# Minibinder design against a Geobacteraceae molybdenum cofactor carrier

Target, the molybdenum cofactor carrier: MMLKKVISGGQTGVDRAGLDAAMDAGIPVGGCCPKGRKSEDGTIPDIYPLQELSTTQYHIRTEKNVVESDGTLILNKGPLTQGTKATYEYTQQHHKAYLIVQLDAEQMIDPAQVVRWIEGQQIRVLNVAGPRESKFPEGIYREASLYLGKVFSMLKEDH

Starting binder: SPLEYAEEAKEILKKNGISLKEFFKVYRKFKKNNPEKLIEDILNYLEKKGLDPDEQMAMGFVLEKAGKIEALEELAKEEQ

Folding the sequences together gives this model.
């Protein structure tokens, strides 16, 4: 399997879904988190092997994860705003591969298309990003976990 | 565009009870006090005012770019 590692910032929602889905698939995980292992639900649990930065600033952690990956997969609902939009902008500034999956689209990019993107871009380290859990009343973690589980299951089937 | 990000920043500040006038008063105070920690000090202030992590990340992105700060400053002049 070409994909060797999944990283995120460890935030709730899509970030946590990416780490959990990758761990469930037996894919190594990592990434950077802010000083104090900050997230909206408190301290990020130690089971996530994230590098704690010397800064508390979320945007520096986000930029570092983009830069240290081969590509960024964004799972989004609603408009692209705020922190998720900033993540997209960092991919543009650093000329990094990206893909946005709009989970609420009528013609959503399917998991097989994401697999082809990962393979086509020769991504060894994948950064996973998207909204935090509390941005939506229904959350986004479960939906993102199910989607990413399908993506990672398909990647494992090739091996 | 700088203006799109400035408008988003203005809305984030407004949602959290912070006028652009108040924001730039605080911004200038921190810049004078310790310019090396300006962004850190601003983001700590905003966190205490209630900005969530997503809003903090968006504001940090805006604060890093001179063009976006200048666009936000122009919006502040319009509120006077």
């Amino acid at each position: 399997m070409m994909l060797k590692k999944v990283i995120s910032g460890g935030q709730t929602g899509v970030d946590r879904a990416g780490l959990d889905a990758a761990m469930d698939a037996g894919i190594p995980v990592g990434g950077c988190c802010p000083k104090g292992r900050k997230s909206e639900d408190g301290t990020i649990p130690d089971i996530y092997p994230l590098q704690e930065l010397s800064t508390t600033q979320y945007h520096i952690r986000t930029e570092k994860n983009v830069v240290e990956s081969d590509g960024t997969l964004i799972l989004n609902k609603g408009p692209l705003t705020q922190g998720t939009k900033a993540t997209y902008e960092y991919t543009q500034q650093h000329h990094k591969a990206y893909l946005i999956v709009q989970l609420d689209a009528e013609q959503m990019i399917d998991p097989a298309q994401v697999v082809r993107w990962i393979e086509g871009q020769q991504i060894r380290v994948l950064n996973v990003a998207g909204p935090r859990e509390s941005k939506f009343p229904e959350g986004i973690y479960r939906e993102a976990s199910l989607y990413l589980g399908k993506v990672f299951s398909m990647l494992k089937e090739d091996h | 565009s700088p203006l799109e990000y400035a408008e988003e920043a203005k809305e984030i500040l407004k949602k959290n009870g912070i006028s652009l006038k108040e924001f730039f008063k605080v911004y200038r105070k921190f810049k004078k006090n310790n310019p090396e920690k300006l962004i850190e000090d601003i983001l700590n202030y905003l966190e205490k005012k209630g900005l969530d992590p997503d809003e903090q990340m968006a504001m940090g992105f805006v604060l890093e770019k001179a063009g976006k700060i200048e666009a936000l400053e122009e919006l502040a002049k319009e509120e006077q």

Every structure and outcome described here was a model prediction, not an experimental result.

## Round 1: D52Y

The D52Y variant was expected to bind more tightly than the starting design. Binder D52, in the loop before helix 4, had formed a salt bridge with target R132. Tyrosine gave up that bridge but still lay against the arginine, whose flat guanidinium group may favor an aromatic partner. Nearby, binder D54 now hydrogen-bonded to target G83 through its backbone instead of its side chain. This variant became the working design.

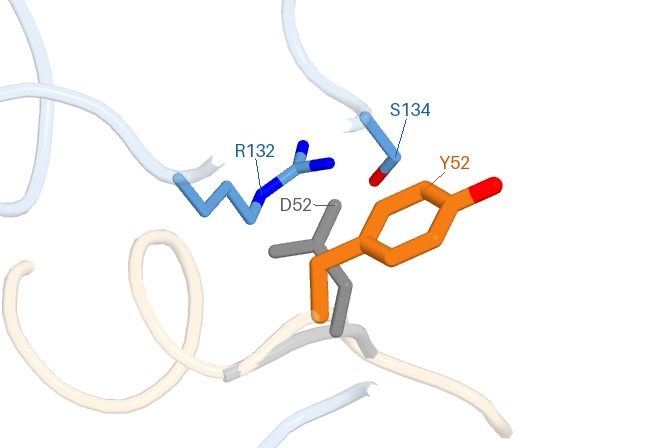
D52Y near target R132 and S134, with the old side chain in gray, the new one in orange and target residues in blue. Dashes in these pictures mark polar contacts in a single prediction; the text counts only contacts that most of the models share.

## Round 2: E4V and Q56H

After E4V and Q56H, the binder showed a large loss in predicted affinity relative to the working design. Valine in helix 1 removed the salt bridge to target K85, while histidine in helix 4 rested on target Y58 as glutamine had. The lost bridge was the more visible change, but the two effects could not be separated.

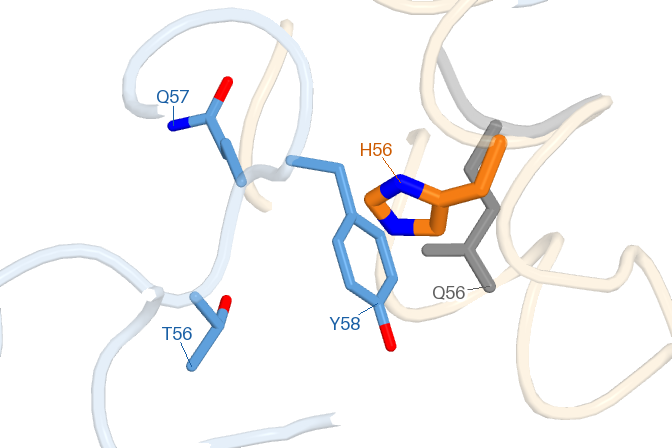
Q56H beside target T56, Q57 and Y58.

## Round 3: A58T

A58T made for a worse binder in the prediction. Threonine kept this helix 4 position's contact with target Q82 and added a hydrogen bond to its backbone. The contacts did not explain the loss, though a β-branched residue generally suits a helix less well than alanine.

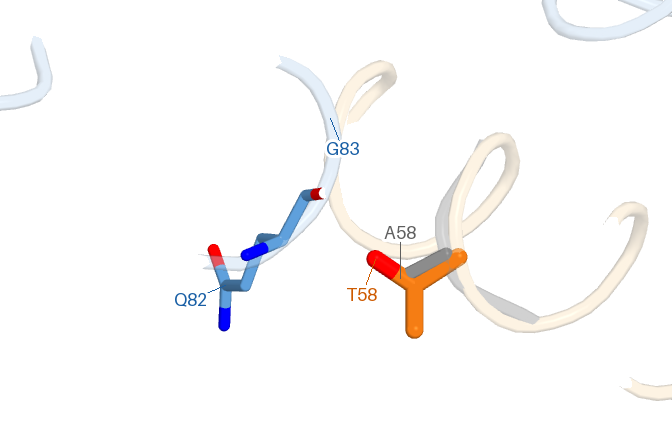
A58T beside target Q82 and G83.

## Round 4: E36S and D54E

With E36S and D54E, computed binding worsened sharply. Binder loop position 36 had no lasting contact with the target in either form. In helix 4, D54 had lain against target Q82 and R132 and formed salt bridges with R132 and K135. The longer glutamate kept the R132 bridge and reached target P131 and the R132 backbone, but lost Q82 and K135. Extra length may have been the problem, although E36S could have contributed.

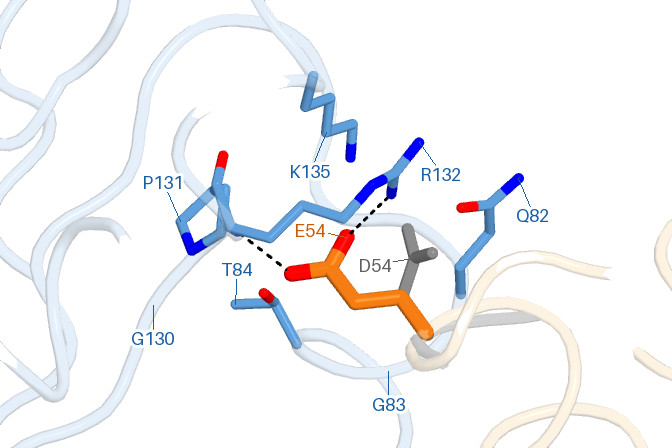
D54E among target Q82, G83, R132 and K135.

## Round 5: E47Q

The binder bearing E47Q underperformed the working design in predicted binding. Its helix 3 salt bridge to target K38 became a neutral hydrogen bond, while binder F61 picked up contact with target Q93. Losing the charge may have mattered in this version of the binder, but the contacts did not establish the cause.

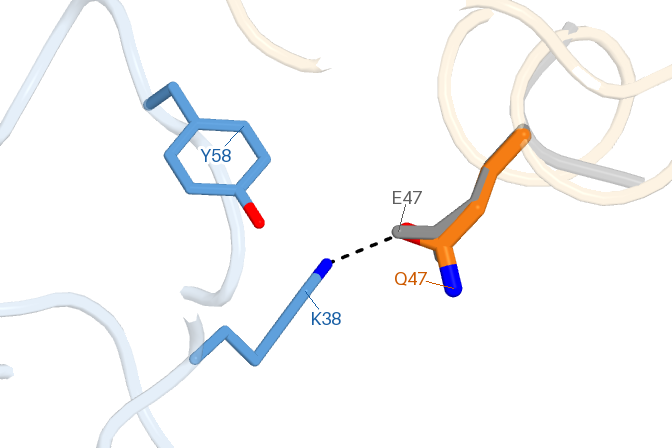
E47Q near target K38 and Y58.

## Round 6: E4P and D54S

The variant with E4P and D54S was expected to bind far more weakly than the working design. Proline, which can also distort a helix, only grazed target K85 where glutamate had formed a salt bridge. Serine hydrogen-bonded to target Q82 and R132 but could not maintain the bridges to R132 and K135. Either mutation might have accounted for the drop.

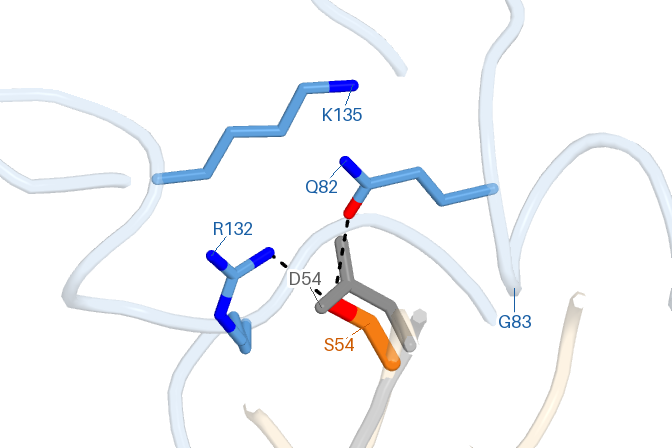
D54S among target Q82, G83, R132 and K135.

## Round 7: E55Y

After E55Y, predicted affinity fell far below that of the working design. Binder E55, in helix 4, had only brushed target Q82. The variant could not be placed reliably on the target, so no new contacts were available to explain the result.

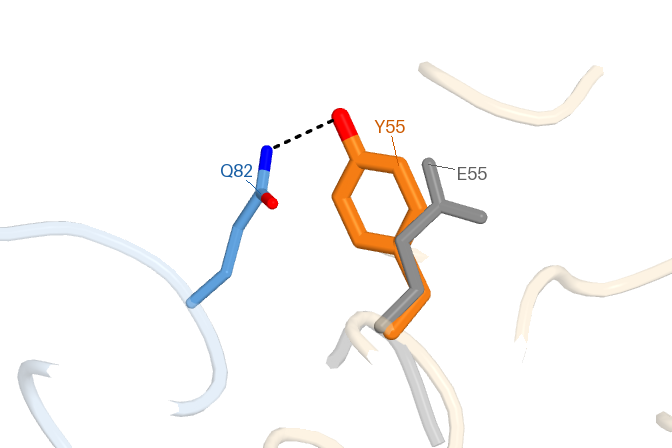
E55Y near target Q82.

## Round 8: E40M

E40M made for a weaker modelled binder. Both side chains at this helix 3 position made only marginal contact with target Q57, and binder F61 gained contact with target Q93. Nothing in those contacts accounted for the decline.

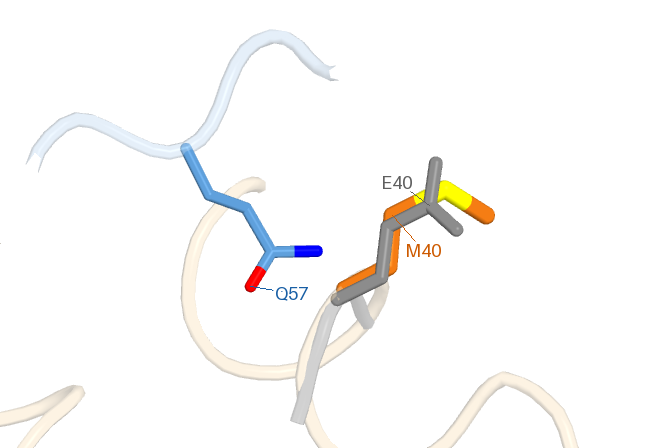
Binder mutation E40M near target Q57.

## Round 9: D54S

With D54S alone, predicted binding worsened greatly. Serine again hydrogen-bonded to target Q82 and R132, but the salt bridges to R132 and K135 disappeared, as did the backbone hydrogen bond to G83. The mutation was thus damaging even without E4P. Together with round 4, this suggested that the site needed both the charge and the short reach of aspartate.

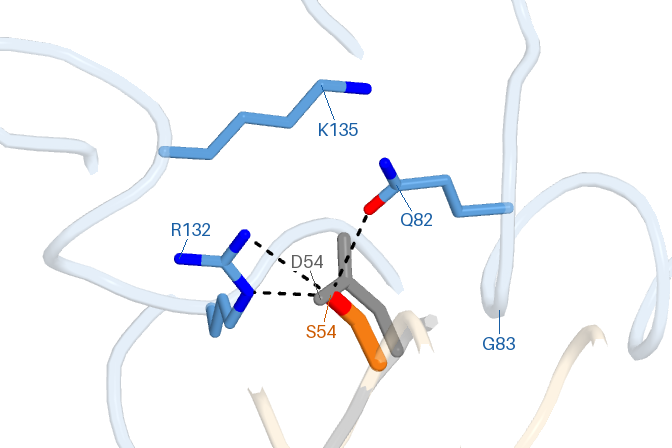
D54S on its own, among target Q82, G83, R132 and K135.

## Round 10: M57E

The binder bearing M57E was predicted to outperform the working design. Methionine in helix 4 had nestled against target Y58, H59, T62 and G83. Glutamate stayed in that site, adding a salt bridge to target R61 and a hydrogen bond to T62. A similarly slender side chain with a charged tip apparently satisfied polar groups that methionine had left unused. M57E joined D52Y in the working design.

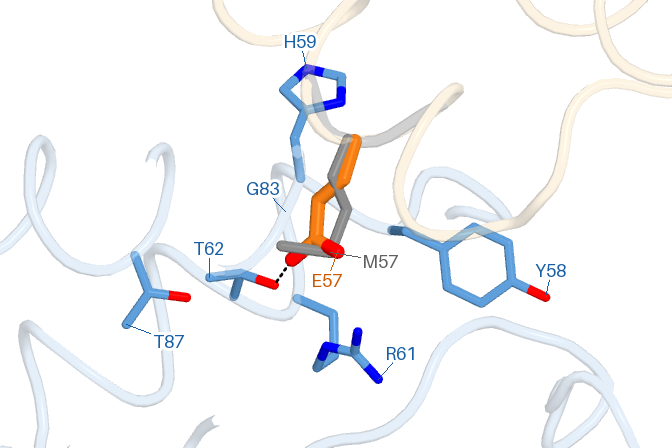
M57E among target Y58, H59, R61, T62 and G83.

## Round 11: E64K

The E64K variant was expected to bind much more weakly than the working design. Binder E64, in helix 4, had rested against target H59 and hydrogen-bonded to it, despite sitting near the like-charged target E63. Lysine formed a salt bridge with E63 but lost H59. Relieving the apparent repulsion evidently did not make up for what glutamate had provided.

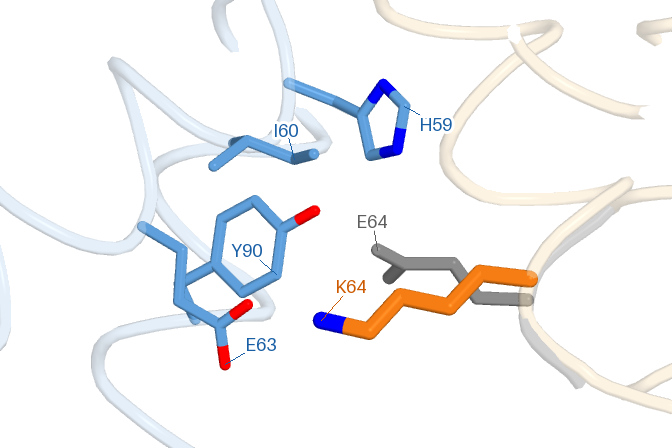
E64K near target H59, E63 and Y90.

## Round 12: E8Y

After E8Y, computed affinity was lower than the working design's. Tyrosine in helix 1 kept the hydrogen bond to the target Q82 backbone and spread onto target T81 and K85. Binder E55 also settled against Q82, but binder Y5 lost target K85 and binder F61 lost target A86. The ring may have made its new contacts at the expense of existing ones.

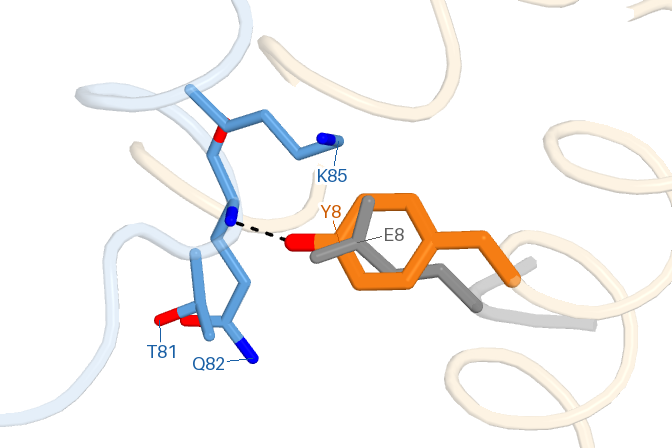
E8Y beside target T81, Q82 and K85.

## Round 13: Y5F and K65D

Together, Y5F and K65D made for a better predicted binder. Phenylalanine in helix 1 still lay across target K85 and E89, without tyrosine's hydrogen bond to E89. Binder loop residue K65 had skimmed target Q93, whereas aspartate made no persistent contact, and binder E64 lost its hold on target H59. These losses did not explain the gain, and neither mutation could be credited alone. Both entered the working design.

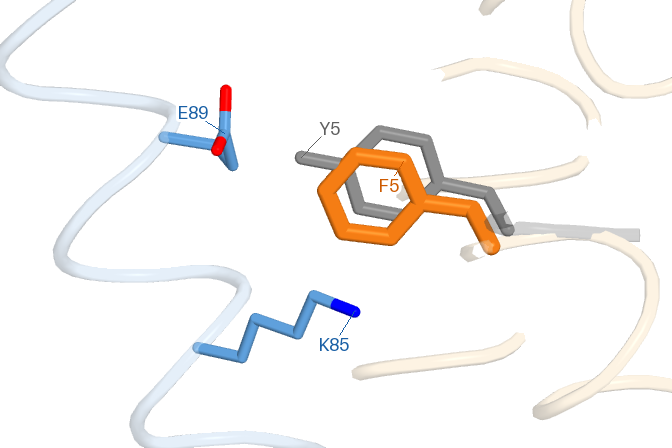
Y5F beside target K85 and E89.

## Round 14: F5Y and E57Y

With F5Y and E57Y, modelled binding deteriorated severely. The complex was too uncertain for contacts to be read. Tyrosine at binder position 5 had been accommodated earlier, so suspicion fell on position 57, where a bulky ring could not reproduce the salt bridge to target R61 and may not have fitted. That mutation was not tested alone.

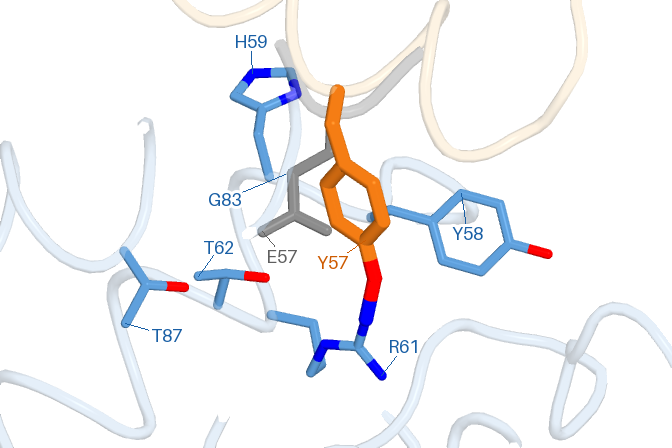
E57Y among target Y58, H59, R61, T62 and G83.

## Round 15: E47N

The binder bearing E47N was predicted to perform about like the working design, which was retained. Asparagine gave up the salt bridge to target K38 and scarcely reached the lysine. The bridge therefore seemed dispensable here. Why glutamine had fared worse in round 5 was unclear, though it had been tried in an earlier design.

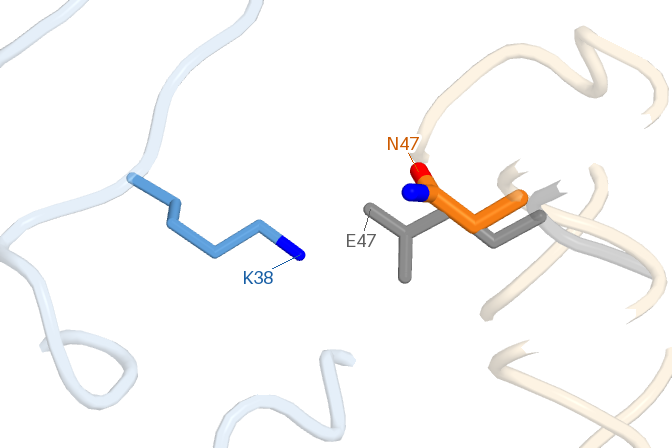
E47N near target K38.

## Round 16: D65W

The D65W variant was expected to bind far more weakly than the working design. Neither loop residue made lasting contact with the target. However, binder E64 lost its hydrogen bond to target Y90 and moved away from target E63, and binder E8 no longer rested on target Q82. The large ring may have acted indirectly, by shifting how the binder sat.

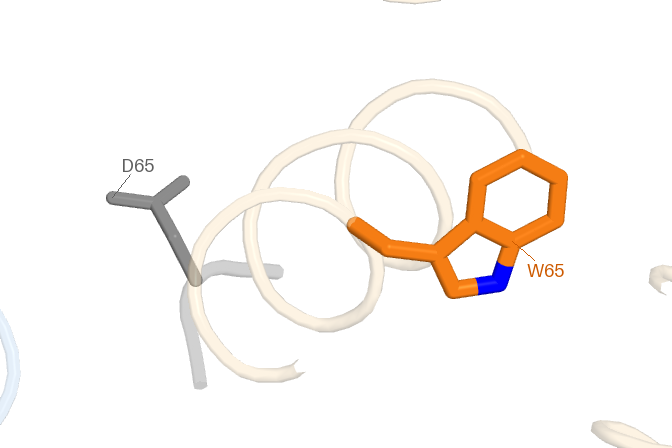
D65W, with the old binder overlaid on the new pose and no target residue close enough to draw.

## Round 17: D54Q

After D54Q, the binder showed a steep loss in predicted affinity. Glutamine kept the backbone hydrogen bond to target G83 and added others to the target G130 and R132 backbones. It lost Q82 and the R132 salt bridge, and binder E57 lost its bridge to target R61. Being both longer and neutral, it seemed to combine the drawbacks of glutamate and serine.

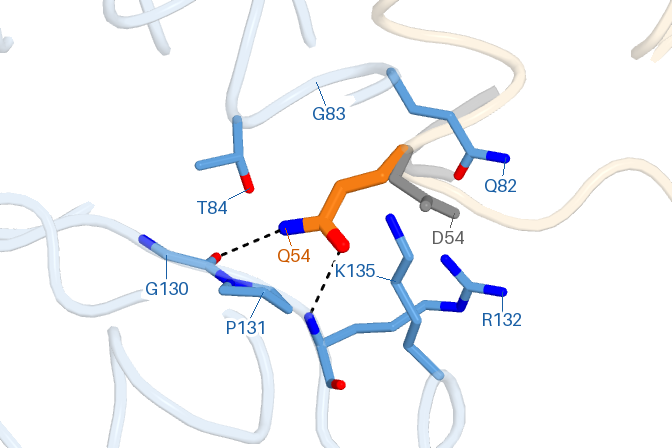
D54Q among target Q82, G83, G130, P131 and R132.

## Round 18: D54K

D54K made for a far worse predicted binder. No dependable binding arrangement emerged. A long, positive side chain in aspartate's place would have faced target R132 and K135, so repulsion and crowding were both plausible causes.

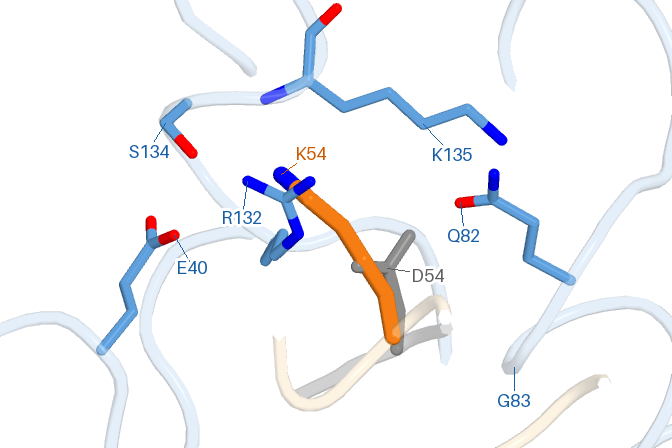
The D54K variant overlaid on the earlier design's pose, near target Q82, G83, R132 and K135.

## Round 19: F5R

With F5R, computed binding worsened substantially. Arginine formed a salt bridge with target E89, but brought its positive charge close to target K85 and no longer lay against E89. An uncharged ring, able to cover both oppositely charged side chains, appeared to suit this spot better.

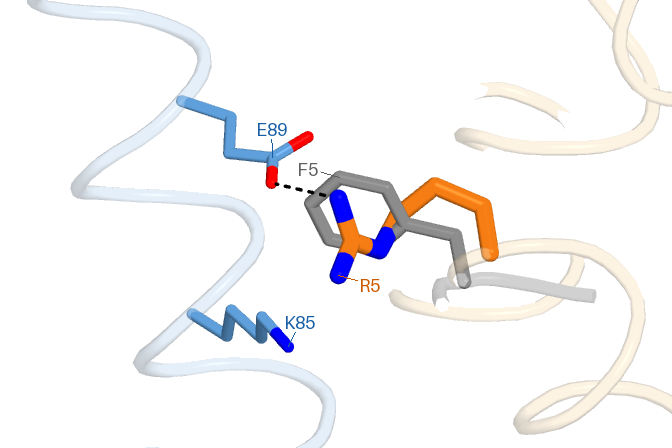
F5R beside target K85 and E89.

## The final design and what the target favored

The best design came from round 13 and carried Y5F, D52Y, M57E and K65D. It was predicted to bind far better than the starting binder, with a confidently modelled interface.

Final binder: SPLEFAEEAKEILKKNGISLKEFFKVYRKFKKNNPEKLIEDILNYLEKKGLYPDEQEAMGFVLEDAGKIEALEELAKEEQ

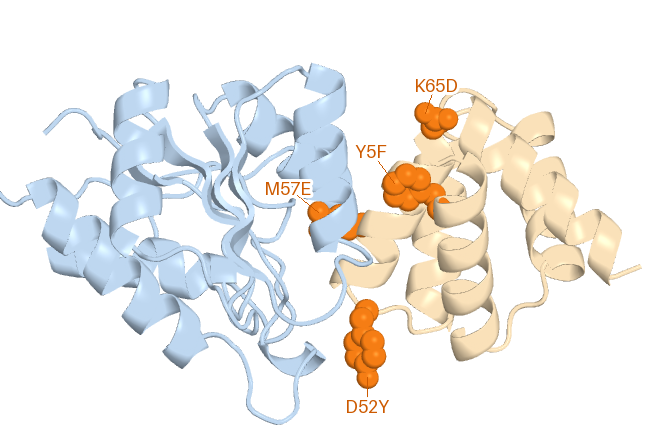
The final complex, with the target in pale blue, the binder in pale orange and the side chains that differ from the start as orange spheres.

Binder helix 4 carried most of the interface. The predictions most clearly favored aspartate at position 54, short and negative, beside target Q82, G83 and R132. They favored glutamate at 57, paired with target R61 and T62, and glutamate over lysine at 64, near target H59 and Y90. Alanine was preferred to threonine at 58, against target Q82. Binder P53 and Q56 rested on target Y58, and binder F61 covered target A86, E89, Y90 and Q93, though none of these was varied alone.

Outside that helix, the predictions favored tyrosine at binder position 52 against target R132, and an uncharged aromatic at 5 across target K85 and E89. Binder E8 was preferred to tyrosine beside target Q82. Binder E4 paired with target K85, but its contribution was never isolated. In helix 3, binder L43 rested on target Q57, and the salt bridge from binder E47 to target K38 appeared optional in the final design.

The predictions argued against replacing D54, against positive charges at binder positions 5 and 64, and against bulky rings at 8, 55, 65 and probably 57. A new salt bridge or hydrogen bond was not enough to improve predicted binding, and variants that gained one while disturbing established contacts often fared worse.